The target is the ferredoxin-type protein NapF from Gammaproteobacteria.

Target sequence: MTDNLSRRGFFRQASGRGDVRRPPWTGDDFTDQCTRCNACIDACPEAILIRGDGGFPEIRFDVNGCTLCGDCVAVCEEAVFDTARPAFPWHASIQSHCLALAGIHCQSCQDACDYNAIQFPPRLGSAPRPELDTDACVGCGACLPACPNNAIALEVANG

Starting minibinder: MEELEKKIEETLKEYHEILRDRKLSKKERKRLLNEKMKELADYADEYMKLSGMSREEFIKFVAEKFPFFPHPYNLLKAVFKYIQ

Every structure and binding outcome described here is a computational prediction, not a measurement.

## Mutant 1: R20->F and R29->K

These mutations fall in the binder's first and second helices. The starting design has no reliable pose, so neither arginine has a known partner. The variant probably binds NapF worse than the start. It also lacks a reliable pose, leaving no contacts to explain why.

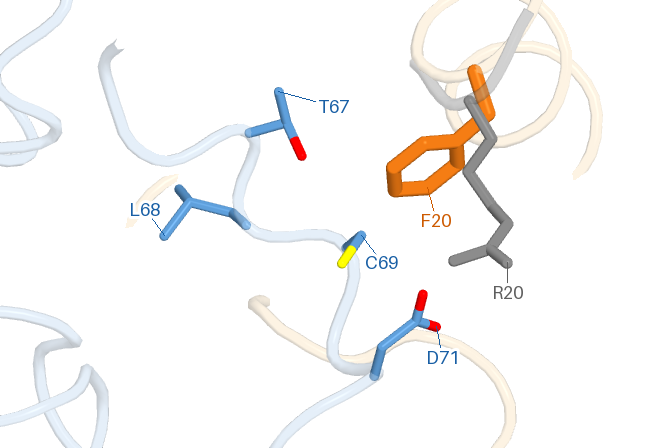
R20->F near target T67, L68, C69 and D71, with the old side chain gray, the new one orange and target residues blue. Only one of the repeated predictions is pictured each time, with dashes for its possible hydrogen bonds; the text goes by what most predictions agree on, which may be fewer bonds.

## Mutant 2: L33->M and N74->D

L33 sits in helix 2 and N74 in helix 4, both without known partners. The binder bearing these mutations is predicted to stick far better, and becomes the best design so far.

M33 rests against target D114. D74 hydrogen-bonds to target W25 and the A87 backbone, and packs against L68, P86, A87 and V138. Aspartate is a strong hydrogen-bond acceptor and may anchor the binder here, though the two mutations share the credit.

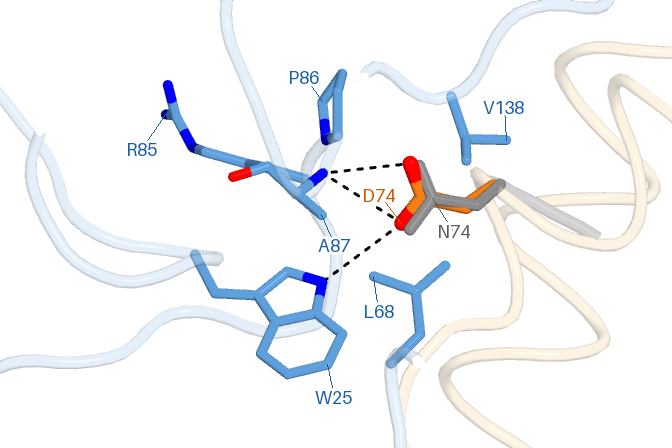
N74->D among target W25, L68, R85, P86, A87 and V138.

## Mutant 3: R20->E

Binder R20 forms a salt bridge with target D71 and a hydrogen bond to the C69 backbone. After the mutation, the modelled complex is less stable. E20 puts a negative charge beside D71, and the likely repulsion seems to outweigh a new hydrogen bond from binder K30 to the target's D111 backbone.

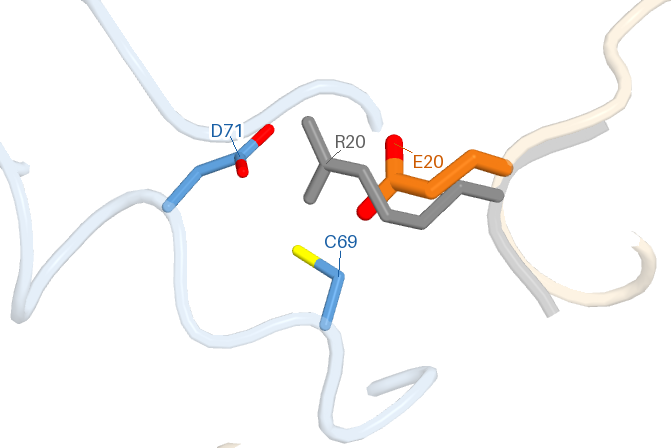
R20->E beside target C69 and D71.

## Mutant 4: K30->R, A63->E and D74->S

Binder K30 hydrogen-bonds to the backbone of target Q110 and C113, A63 in helix 3 grazes A84, and D74 bonds to W25 and A87. Predicted engagement falls sharply, and no dependable pose remains. Serine may be too short to replace aspartate, but any of the three mutations could be responsible.

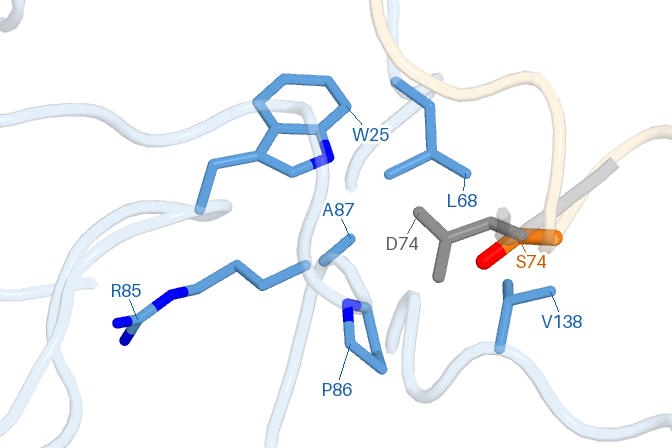
D74->S among target W25, L68, R85, P86, A87 and V138.

## Mutant 5: R20->Y

This swaps the binder arginine that contacts target C69 and D71 for an aromatic ring. The variant is expected to bind far worse, and its placement becomes uncertain. Like glutamate, tyrosine cannot form a salt bridge with D71, and its bulk may also fit poorly.

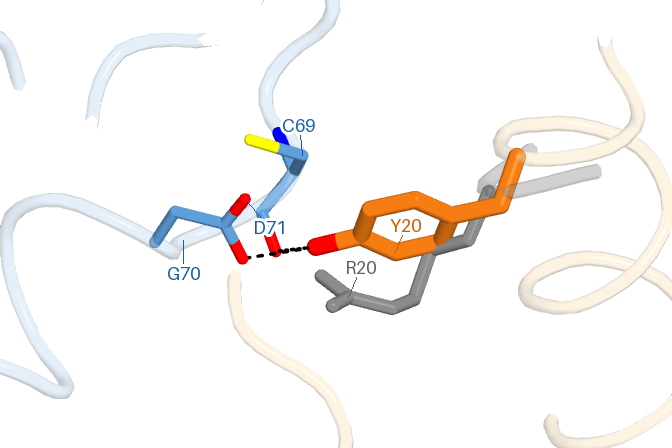
R20->Y near target C69, G70 and D71.

## Mutant 6: K13->E and D74->G

Binder K13, in helix 1, has no lasting target contact, while D74 nestles by target W25 and A87. This binder is predicted to stick far worse than the best design so far, with no credible pose. Glycine removes the hydrogen-bonding side chain and can loosen a helix, making it the likelier culprit, although the charge reversal may contribute.

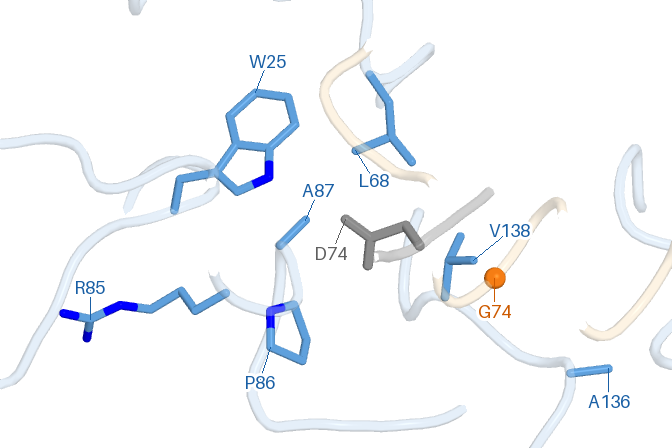
D74->G with target W25, L68, R85, P86, A87, A136 and V138.

## Mutant 7: L19->F and M37->K

Binder L19, in helix 1, lies against target L68 and C69, and M37, in helix 2, against Y115. The computed complex is much less stable and has no settled arrangement. Either a bulkier ring or a new charge could disrupt these greasy contacts.

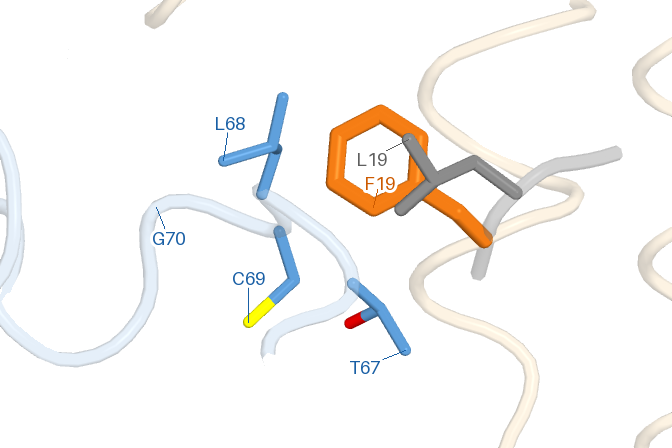
L19->F beside target T67, L68, C69 and G70.

## Mutant 8: Y15->F

Binder Y15, in helix 1, only brushes target Y115. Predicted engagement stays about the same, and the mutation is not kept.

F15 brushes Y115 too, suggesting the hydroxyl matters little. Other contacts trade off: binder H16, M33 and P70 gain contacts with target C69, Y115 and W25 respectively, while binder R22 loses its salt bridge to E46 and D74 its hydrogen bond to W25.

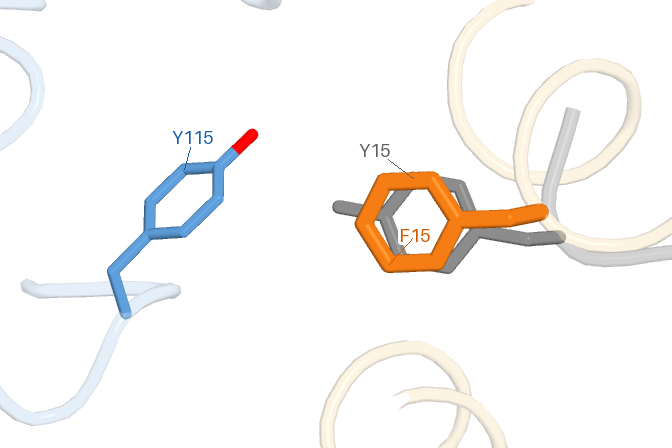
Y15->F next to target Y115.

## Mutant 9: L19->E, K30->F and Y73->H

Binder L19 touches target L68 and C69, K30 bonds to the Q110 and C113 backbone, and Y73, in helix 4, lies on R85 and P86. The variant is predicted to bind better and becomes the best design so far.

E19 now hydrogen-bonds to target Y115, F30 packs against Y115 and N116, and H73 adds A84 to the old contacts. Binder R29 gains a salt bridge to D114, and P70 engages W25. In exchange, binder R20 loses its bridge to D71, M33 leaves D114, and N34 loses a hydrogen bond to N116. Holding Y115 through both its ring and a hydrogen bond plausibly helps, but no single mutation can claim the gain.

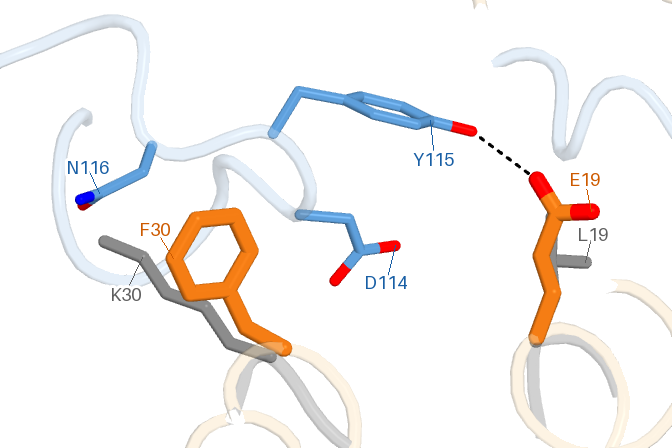
K30->F and L19->E near target D114, Y115 and N116, with the old binder laid onto the new pose.

## Mutant 10: F30->Y and K81->E

Binder F30 leans on target Y115 and N116, and K81, in helix 4, pairs with D133. With these mutations, the binder is expected to stick far worse, and it has no trustworthy pose. E81 would face an acidic partner, a plausible cause, though the added hydroxyl at position 30 could also hurt.

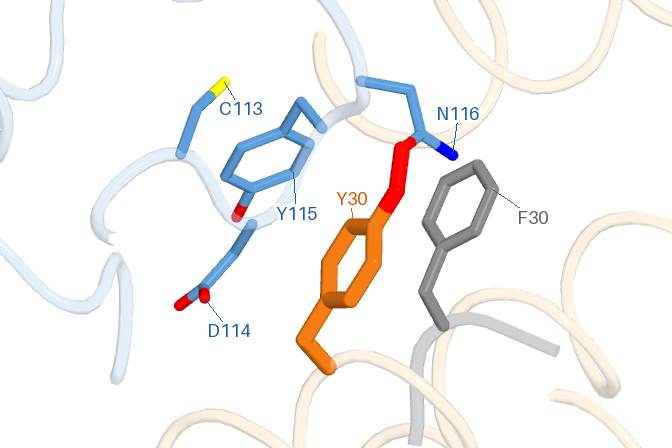
F30->Y beside target C113, D114, Y115 and N116.

## Mutant 11: H71->R and K81->Y

Binder H71, in the loop before helix 4, packs against target W25 and L68, while K81 bridges to D133. The modelled complex is far less stable, and its pose is unresolved. Arginine may suit the hydrophobic patch poorly, and tyrosine gives up the charge pairing.

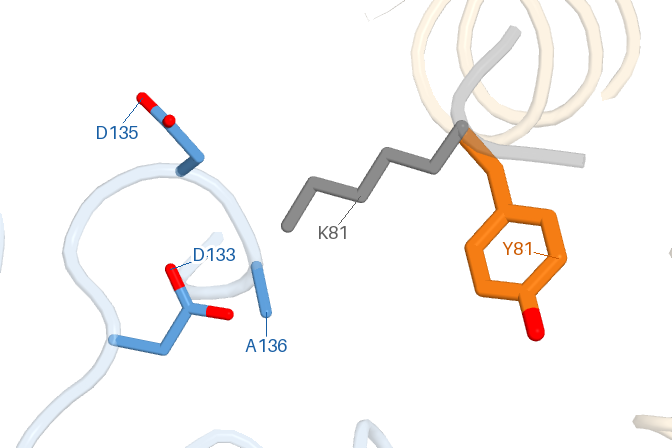
K81->Y near target D133, D135 and A136, with the variant laid onto the earlier design's pose.

## Mutant 12: H71->A

This trims away the binder ring lying against target W25 and L68. Predicted engagement drops steeply. A71 still touches W25 but no longer reaches L68. Binder P70 also loses its backbone hydrogen bond to W25, and F30 leaves Y115, suggesting that the histidine helps position the wider interface.

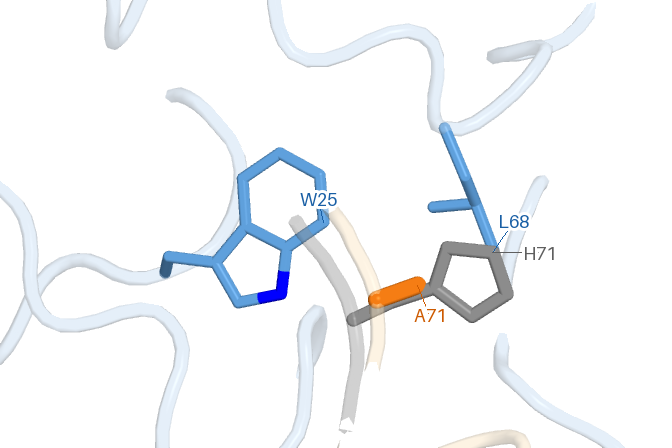
H71->A beside target W25 and L68.

## Mutant 13: H71->I and H73->Q

Binder H71 contacts target W25 and L68, and H73 covers A84, R85 and P86. The variant probably binds far worse, and no clear pose emerges. Both flat rings are gone, so shape may matter more here than greasiness or polarity alone, though the two effects cannot be separated.

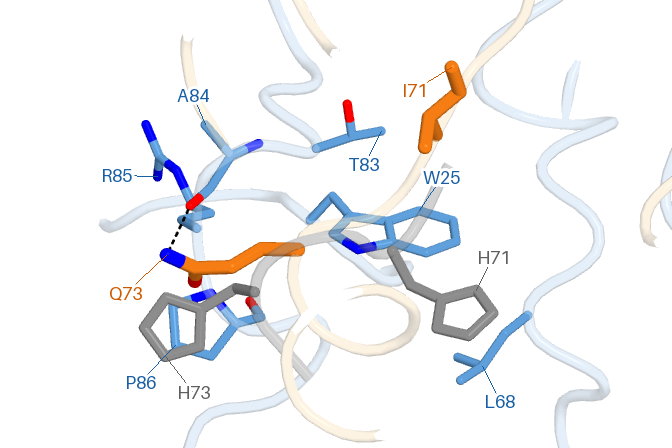
H73->Q and H71->I among target W25, L68, T83, A84, R85 and P86.

## Mutant 14: E19->I

Binder E19 hydrogen-bonds to target Y115. The isoleucine version is predicted to stick far worse than the best design so far.

I19 only skims target T67, L68 and C69. Binder F30 slips off Y115 and P70 off W25, while F30 and M33 meet D114 and R20 regains D71. Leucine served here in an earlier design, but the present arrangement seems to rely on glutamate's hydrogen bond.

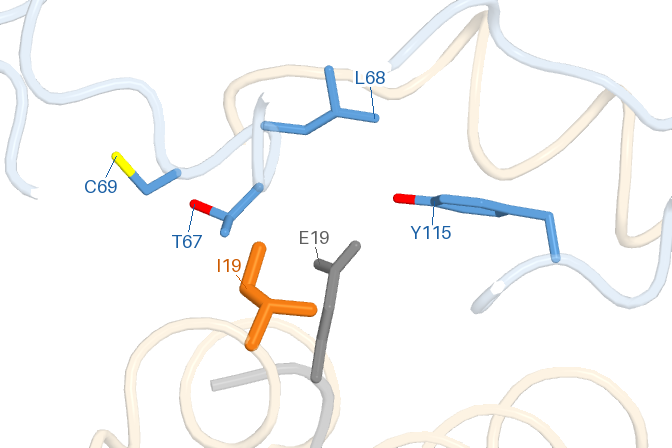
E19->I with target T67, L68, C69 and Y115.

## Mutant 15: N34->Q

Binder N34, in helix 2, no longer has a steady target contact. With glutamine, the computed complex is more stable, and the mutation is kept. Q34 has no steady contact either, but binder K81 gains packing and a salt bridge with target D135. Glutamine favors helices more than asparagine does, which might help indirectly; its contacts do not explain the gain.

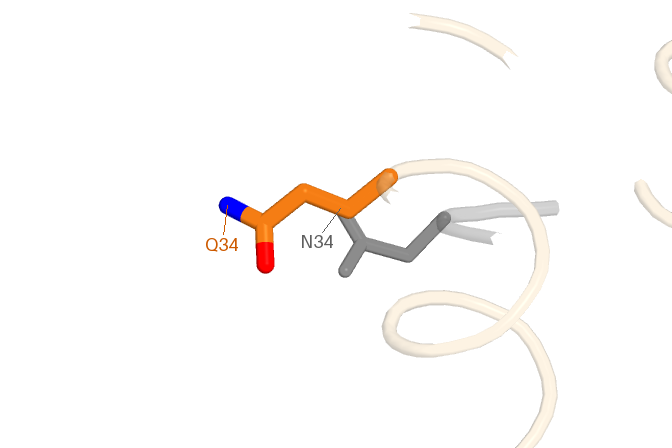
N34->Q, with no target residue close enough to be drawn.

## What NapF wants from a binder

The best design overall is mutant 15, which carries L19->E, K30->F, L33->M, N34->Q, Y73->H and N74->D. It has a confident modelled interface and is predicted to bind far better than the start.

Final minibinder: MEELEKKIEETLKEYHEIERDRKLSKKERFRLMQEKMKELADYADEYMKLSGMSREEFIKFVAEKFPFFPHPHDLLKAVFKYIQ

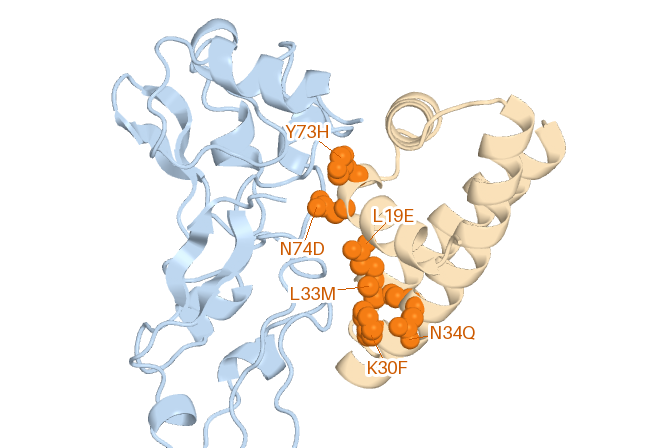
The final complex, with the target pale blue, the binder pale orange and side chains that differ from the start as orange spheres.

The predictions favor a binder that grips two regions. Around target Y115, they favor a hydrogen-bonding glutamate at binder position 19, with nonpolar F30 and M33 packed alongside. Basic R22, K26 and R29 on the binder pair with neighboring D114.

At the target's loops, they favor binder P70 against W25, histidine at 71 against W25 and L68, a ring at 73 along A84 to P86, and aspartate at 74 bonding to the A87 backbone. Lysine at binder position 81 complements acidic D135.

The clearest things to avoid are shrinking binder H71 to alanine, replacing E19 with isoleucine and, while R20 pairs with target D71, putting glutamate or tyrosine in its place. Replacing binder D74 or K81 also looks risky, although those mutations always came with others.